# Designing an antibody Fv against a Nitrospira thioredoxin family protein

The target is a thioredoxin family protein from Nitrospira sp., or possibly one domain of it.

Target sequence: MRRVDFYVHSGCLSEKSILSLAVEVLKLDPTWTVTVHQLAEPDIERQGFAVLPAIVINGRTVATGVPNKEWLLRKMGEWTQLNQ

The binder is an antibody Fv, with heavy (HC) and light (LC) chains each numbered sequentially.

Starting design: VH: QVQLQQSDAELVKPGASVKISCKASGYTFTDYEMHWAKQKPEQGLEWIGYIQPEDGETKYNEKFKGKATLTADKSSSTAYMQLNSLTSEDSAVYFCKRHSGSHWGQGTTLTVSS VL: DIQMTQSPASLSVSVGETVTITCRASENIHGFIAWYQQKQGKSPQLLVYAADFLADGVPSRFSGSGSGTQYSLKINSLQSEDFGSYYCQHILNFPYTFGGGTRLEIK

In silico complex, binder last:
Amino acid sequence: MRRVDFYVHSGCLSEKSILSLAVEVLKLDPTWTVTVHQLAEPDIERQGFAVLPAIVINGRTVATGVPNKEWLLRKMGEWTQLNQ
Amino acid sequence: QVQLQQSDAELVKPGASVKISCKASGYTFTDYEMHWAKQKPEQGLEWIGYIQPEDGETKYNEKFKGKATLTADKSSSTAYMQLNSLTSEDSAVYFCKRHSGSHWGQGTTLTVSS
Amino acid sequence: DIQMTQSPASLSVSVGETVTITCRASENIHGFIAWYQQKQGKSPQLLVYAADFLADGVPSRFSGSGSGTQYSLKINSLQSEDFGSYYCQHILNFPYTFGGGTRLEIK
Repeated sequence: MRRVDFYVHSGCLSEKSILSLAVEVLKLDPTWTVTVHQLAEPDIERQGFAVLPAIVINGRTVATGVPNKEWLLRKMGEWTQLNQ
Repeated sequence: QVQLQQSDAELVKPGASVKISCKASGYTFTDYEMHWAKQKPEQGLEWIGYIQPEDGETKYNEKFKGKATLTADKSSSTAYMQLNSLTSEDSAVYFCKRHSGSHWGQGTTLTVSS
Repeated sequence: DIQMTQSPASLSVSVGETVTITCRASENIHGFIAWYQQKQGKSPQLLVYAADFLADGVPSRFSGSGSGTQYSLKINSLQSEDFGSYYCQHILNFPYTFGGGTRLEIK
């Protein structure tokens, strides 16, 4: 799969930064599926996330918080290389 | 090149079910979500939902829950949408679409007629 | 659900004119918007993604812009092949709703 998921608590301080990061990732590598999840309290409990925001590459959490863009793109590239 | 080949137009009676197919070629089928949309004449597009062929994960527009069922067959690189309990409101053109890169099938016209 | 209000619903214009189509989202969509062109009897085709990035092969007379809740697609120096329907779609969160469409007709 070529999927990156961004999970964020709706209305939290990091929401804008995560959404900005997600749209930049989409612009720079449109071959990836970028999906955003803006969660409210009931959905957070249902999803089982201990810490938000969270970034998930192909089902594996690779970061919590707001990572550097270049770091995230490198992590996505590592996934592509491992699947070759 | 990415190609999405949909099944032929259908003429069906109210109350029946139909299963529209979307055969993918030119890319790794299991790497990408397959999305579906509905278009009625002179009306806009409606997003129905998606399936991830790798693991079968689906999401549906609430409007289409119970109406549409999305499946995928990895061995044939084919996605399917089943529409149940058809009424005249289901008459439309239905598209499959690979979400990333936005490649569309040619559309399948469904006519529900008594 | 996020609603996308697209305007105008239809527009009659001549070749060579400049056209602007707008979409207003009911909530901030943070640039998660795509624009599609649909010619008569054909499937939609991607023109713009991420608000302002042109898809491969799309002529430079097309441009997207906007932020927050307000987004636009602009066609400079309209060509005869540009007539058809145009749709916006937000892709921020589910459901990924479309605007109502704009039919662009020759005057």

The site on the target spans a helix (Leu19 to Lys27), a loop (Pro30, Thr31), a strand (Thr33 to Gln38) and the N-terminus (Met1 to Arg3). All structures and effects of edits here are inferred from computer predictions, not measured. Each variant is built on and compared with the incumbent, the best design so far.

## 1. HC Tyr32Glu + LC Phe32Ala + LC Ala50Asp

HC Tyr32 packs on target Arg2, LC Phe32 on target Ala22, Val23 and Val36, and LC Ala50 on target Leu26 and Lys27.

According to the prediction, these edits make the binder far worse at holding the target. No reliable pose emerges. Removing two rings and placing a charge beside a leucine could each be costly.

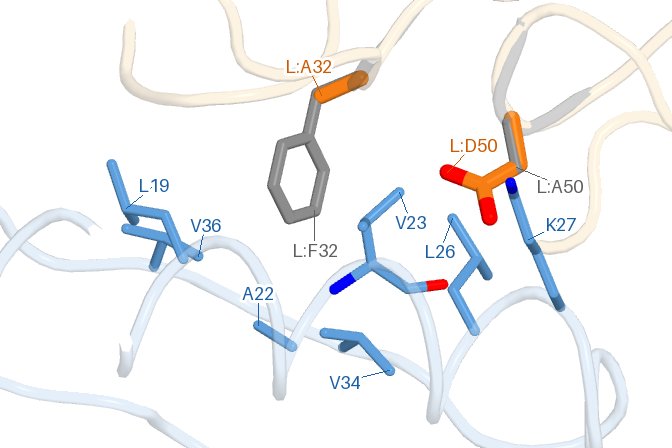
LC Ala50Asp and Phe32Ala near target Val23, Leu26 and Val36, overlaid on the earlier pose, with old side chains gray, new ones orange and the target blue. Here and below, any dashes link polar atoms that lie close in one sampled model; the discussion ignores those that don't recur across predictions.

## 2. HC Ser100Arg + LC Phe32Tyr

HC Ser100, in CDR-H3, hydrogen-bonds to the backbone of target Thr31. LC Phe32 lies on the nonpolar patch between helix and strand.

This pair is predicted to weaken binding greatly. The model cannot place the binder with confidence. Arginine may crowd the loop, or tyrosine may bury an unpaired hydroxyl.

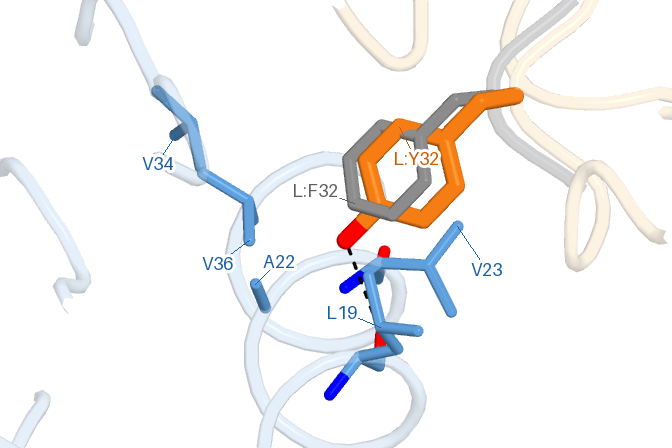
LC Phe32Tyr with target Ala22, Val23 and Val36.

## 3. LC Ala50Val + LC Asn93His

LC Ala50 sits against the target helix, while LC Asn93 hydrogen-bonds to target Gln38.

Predicted recognition is much poorer. Val50 still meets target Leu26 and Lys27, but His93 has no lasting contact, and LC Leu92 and Phe94 leave the strand. Loosening of CDR-L3 is a plausible cause.

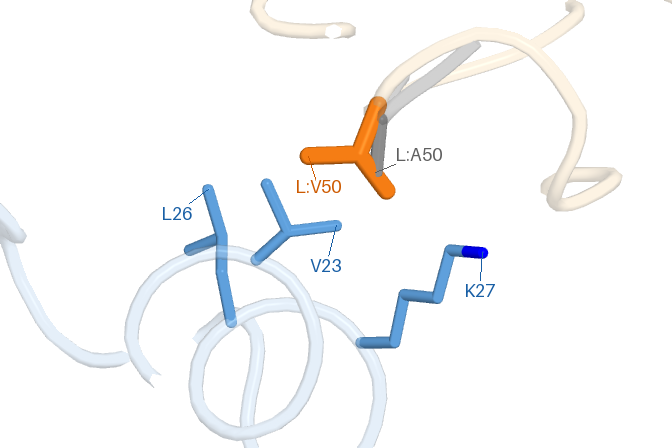
LC Ala50Val with target Val23, Leu26 and Lys27.

## 4. HC Glu54His + LC Phe32Ile

HC Glu54 rests on target Met1, and LC Phe32 bridges helix and strand.

The computed strength of binding shrinks sharply. His54 keeps Met1, but Ile32 reaches only target Val23, suggesting that a branched side chain cannot cover what the ring does. HC Glu57 also loses its salt bridge to target Arg3.

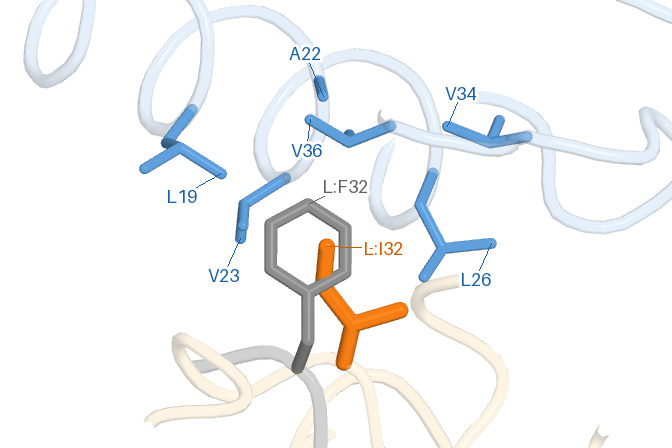
LC Phe32Ile with target Ala22, Val23 and Val36.

## 5. HC Thr30Tyr + HC Ser100Gly + LC Leu92Asp

HC Thr30 grazes target Met1, HC Ser100 bonds to the target loop, and LC Leu92 packs on target Val36.

With these installed, the binder is expected to prove far inferior. Its pose is uncertain. A carboxylate facing valine is one suspect, though the edits cannot be separated.

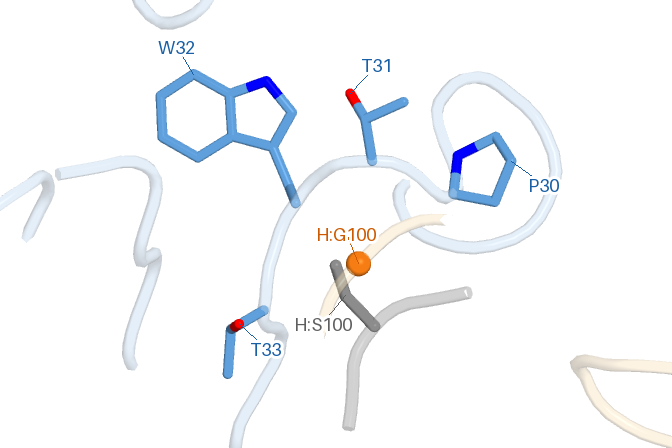
HC Ser100Gly with target Pro30, Thr31 and Thr33.

## 6. HC Glu33Tyr + LC Leu92His + LC Asn93Tyr

HC Glu33 forms a salt bridge with target Arg3. LC Leu92 and Asn93 hold target Val36 and Gln38.

The prediction has this variant holding the target far less well, with no dependable pose. Losing the charge pair while disturbing the strand contacts probably removes too much.

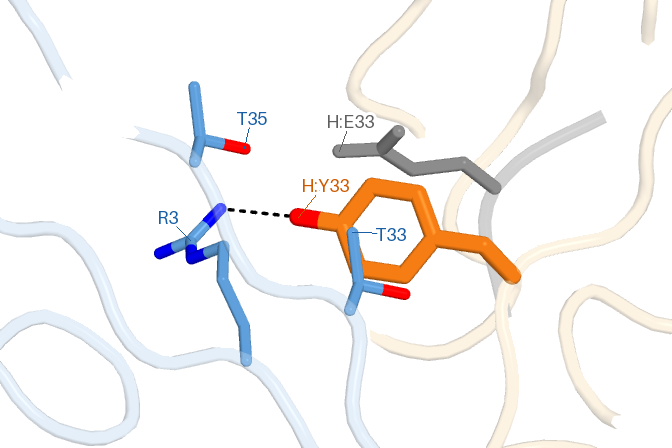
HC Glu33Tyr with target Arg3, Thr33 and Thr35.

## 7. HC Tyr32His + HC Gln52Asn + HC Ser100Gly

These HC residues contact target Arg2, Met1 and Thr31, respectively.

Together the edits strengthen predicted binding, and this variant becomes the incumbent. His32 touches both Arg2 and Thr31, Asn52 keeps Met1, and HC His99 gains target Thr33. Gly100 only brushes the loop. Smaller residues may let the HC settle closer. Ser100Gly also appears in variant 5, so its companions evidently matter.

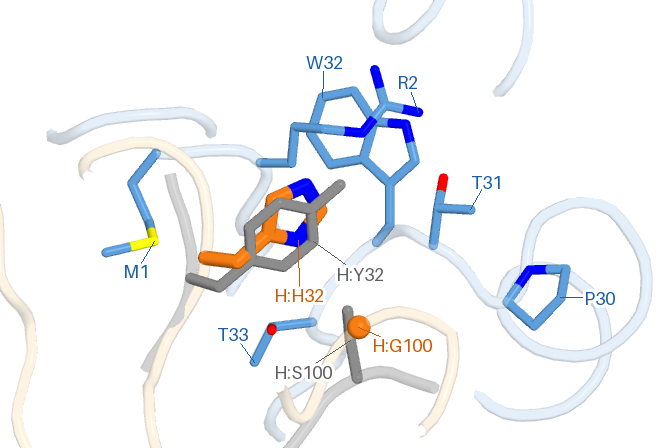
HC Tyr32His and Ser100Gly with target Arg2, Pro30 and Thr31.

## 8. HC His32Gln + HC Gly100Tyr + LC Asn93Leu

HC His32 packs on target Arg2 and Thr31. HC Gly100 skims the loop, and LC Asn93 now only skims target Gln38.

Modelled recognition is poorer. Tyr100 packs on target Leu26 and bonds to the Trp32 and Val34 backbone, while Leu93 covers target Val36 and Gln38. However, Gln32 gives up Arg2, and HC Gly101 loses its backbone hydrogen bond to target Pro30. The gains apparently fail to repay the losses.

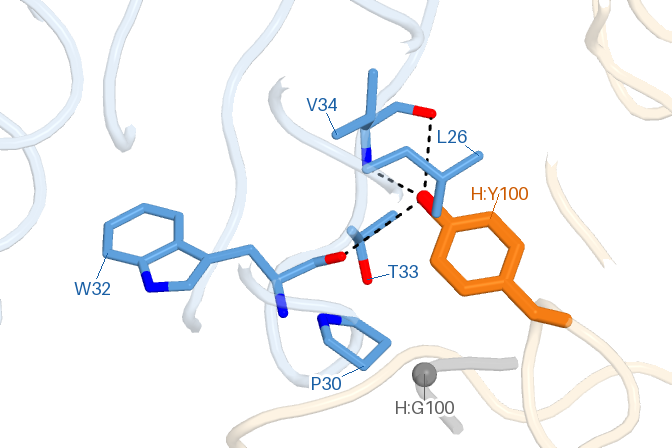
HC Gly100Tyr with target Leu26, Trp32 and Val34, the old binder overlaid on the new pose.

## 9. HC Asp31Ile + HC Glu54Leu + LC Tyr49Val

HC Asp31 pairs backbones with target Arg2, and HC Glu54 grazes target Met1. Framework residue LC Tyr49 packs on target Lys27 and Pro30 and bonds to the Lys27 backbone.

Predicted binding strength persists about unchanged, so the incumbent stays. Ile31 keeps the backbone bond, which needs no particular side chain, and adds target Trp79. Leu54 has no stable contact. Val49 packs on target Leu26 and Pro30, perhaps offsetting the lost hydrogen bond.

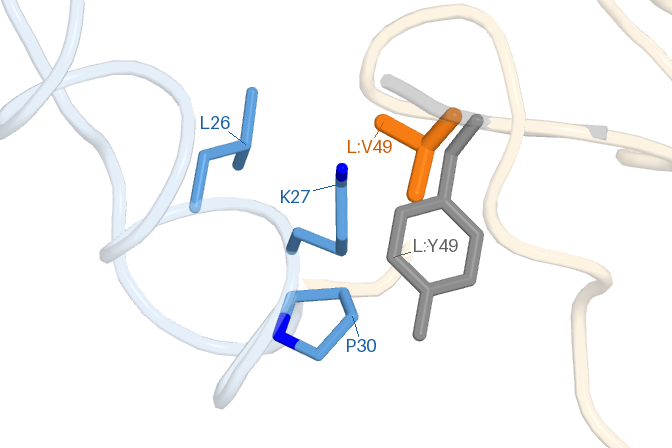
LC Tyr49Val with target Leu26, Lys27 and Pro30.

## 10. HC Asn52Ser + LC Ala50Phe + LC Asn93Ser

HC Asn52 touches target Met1, LC Ala50 abuts target Leu26 and Lys27, and LC Asn93 lies at the edge of target Gln38.

This is expected to be a much inferior binder. No convincing pose is found. Phenylalanine may not fit against the helix, consistent with the other larger residues tried at LC 50.

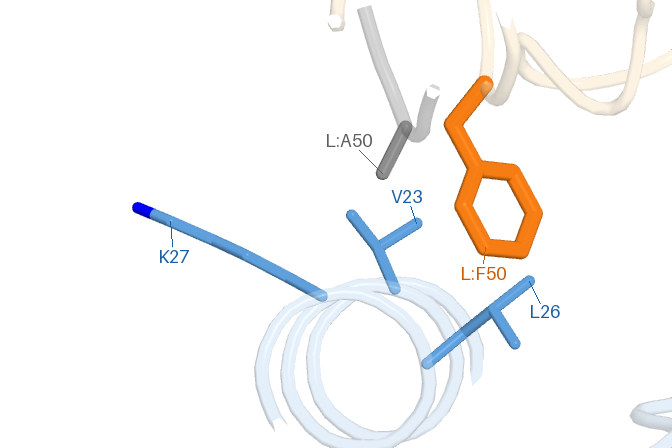
LC Ala50Phe with target Val23, Leu26 and Lys27.

## 11. HC His99Gly + HC Gly100Ser

HC His99 packs on target Thr33, with HC Gly100 lightly touching the adjacent loop.

In the model, these edits make the binder far worse at holding the target. Gly99 loses Thr33, Ser100 only grazes target Pro30, and the HC Gly101 backbone bond disappears. CDR-H3 probably loses both packing and shape.

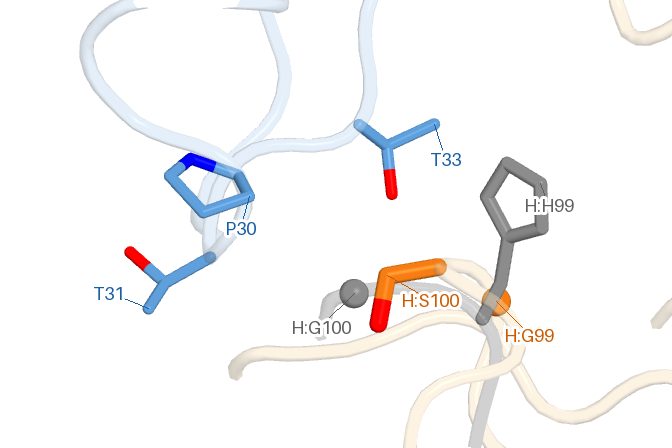
HC His99Gly and Gly100Ser with target Pro30, Thr31 and Thr33.

## 12. HC Arg98Tyr + LC Gly31Ser

Both residues are peripheral: HC Arg98 brushes target Thr31, and LC Gly31 brushes target Val23.

The pair weakens predicted binding. Ser31 remains marginal and Tyr98 makes no stable contact. HC Tyr50 gains a hydrogen bond to target Arg3, but HC Gly101 again releases target Pro30. Arg98 may support CDR-H3 from behind.

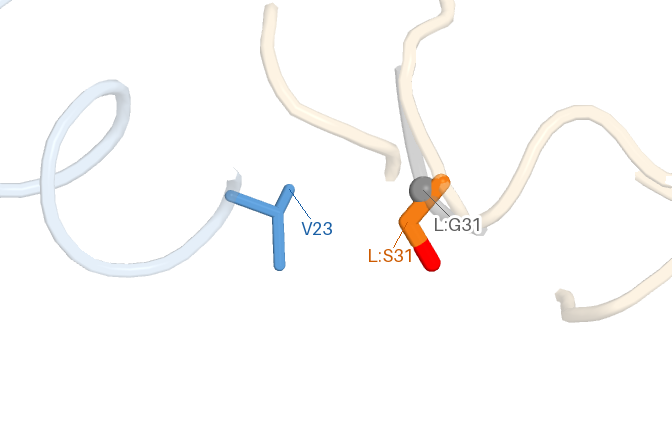
LC Gly31Ser with target Val23.

## 13. LC Ile33Leu + LC Phe53Lys

LC Ile33 has no regular contact with the target, while LC Phe53 packs on target Lys27.

Predicted recognition is better, and both edits pass into the new incumbent. Leu33 stays off the target, and Lys53 still packs on Lys27 despite their like charges. The contacts do not explain the gain.

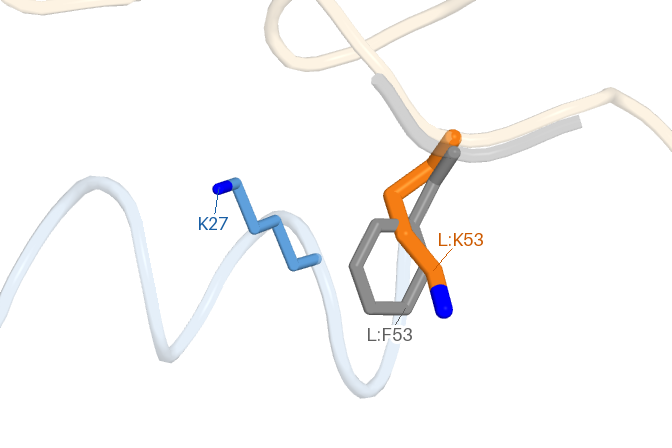
LC Phe53Lys with target Lys27.

## 14. LC Tyr49Phe + LC Ile91Leu

LC Tyr49 bonds to the backbone of target Lys27 and packs beside it. LC Ile91 grazes target Leu26.

Computed binding strength holds roughly level, and the incumbent stays. Phe49 covers target Leu26, Lys27 and Pro30, while Leu91 and LC Phe32 lose Leu26. As in variant 9, the tyrosine hydroxyl seems dispensable.

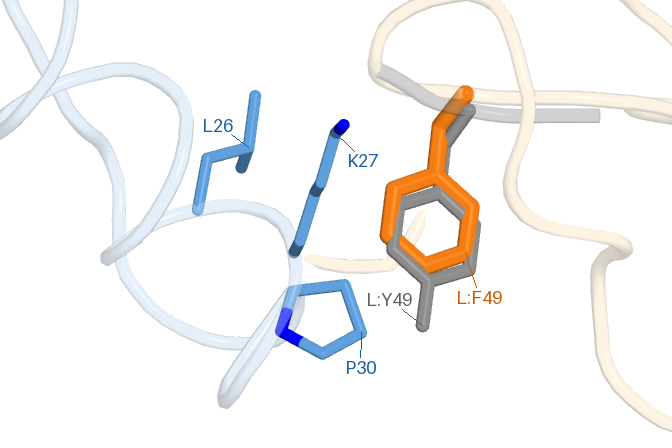
LC Tyr49Phe with target Leu26, Lys27 and Pro30.

## 15. HC Pro53Thr + LC Ile91Thr

HC Pro53 makes glancing contact with target Met1, as LC Ile91 does with target Leu26.

With both installed, the binder is predicted to be superior and becomes the incumbent. Neither threonine touches much. Instead, LC Leu92 pairs backbones with target Val36, LC Asn93 packs on target Thr35, and LC Tyr96 hydrogen-bonds to Thr35. A better-seated CDR-L3 likely outweighs the loss of some Met1 contacts and the HC Glu57 salt bridge.

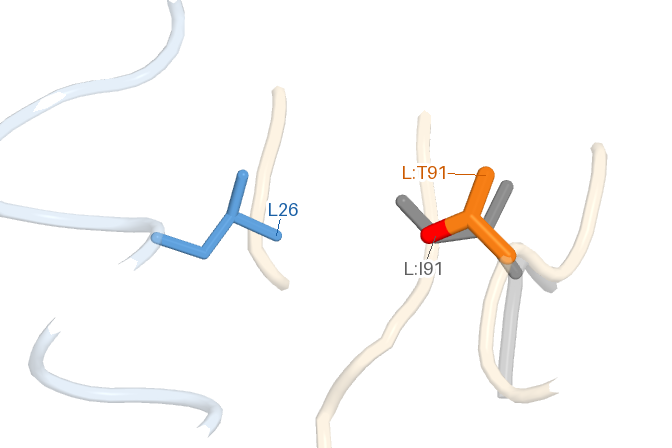
LC Ile91Thr with target Leu26.

## The resulting design

Variant 15 is the best overall, with a confidently modelled interface and far better predicted binding than the start. It carries HC Tyr32His + Gln52Asn + Pro53Thr + Ser100Gly and LC Ile33Leu + Phe53Lys + Ile91Thr.

Final design: VH: QVQLQQSDAELVKPGASVKISCKASGYTFTDHEMHWAKQKPEQGLEWIGYINTEDGETKYNEKFKGKATLTADKSSSTAYMQLNSLTSEDSAVYFCKRHGGSHWGQGTTLTVSS VL: DIQMTQSPASLSVSVGETVTITCRASENIHGFLAWYQQKQGKSPQLLVYAADKLADGVPSRFSGSGSGTQYSLKINSLQSEDFGSYYCQHTLNFPYTFGGGTRLEIK

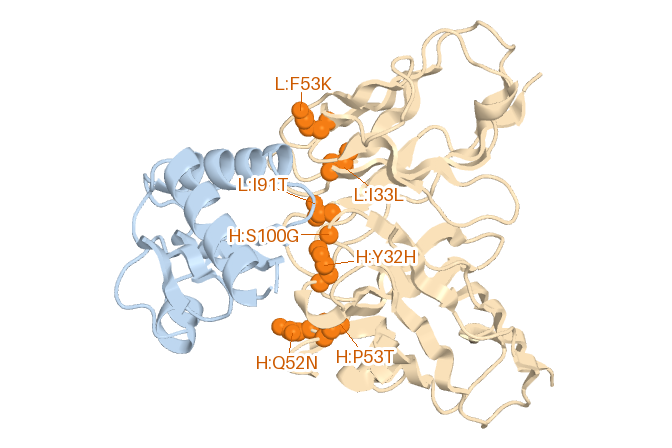
The final complex, target pale blue and binder pale orange, with side chains that differ from the start as orange spheres.

## What this target wants

No edit is tested alone, so these preferences are inferences.

On the target helix, the predictions favor phenylalanine at LC 32, covering the nonpolar patch from Ala22 across to Val36, and a small alanine at LC 50. LC Asp52 supplies an acid for target Lys27. LC 49 tolerates tyrosine, phenylalanine or valine.

Along the target strand, they favor nonpolar LC Leu92 on Val36, with LC Asn93 and Tyr96 offering hydrogen bonds to the Val36 backbone and Thr35. At the N-terminus and loop, they favor acidic HC Glu33 against target Arg3, histidines at HC 32 and 99, and a compact HC Gly100 beside the bond from HC Gly101 to target Pro30.

The predictions argue against replacing LC Phe32, enlarging LC Ala50, putting polar residues at LC 92, or adding bulk at HC 100. Edits that cost CDR-H3 its backbone hold on the target loop are also disfavored, even when contacts appear elsewhere.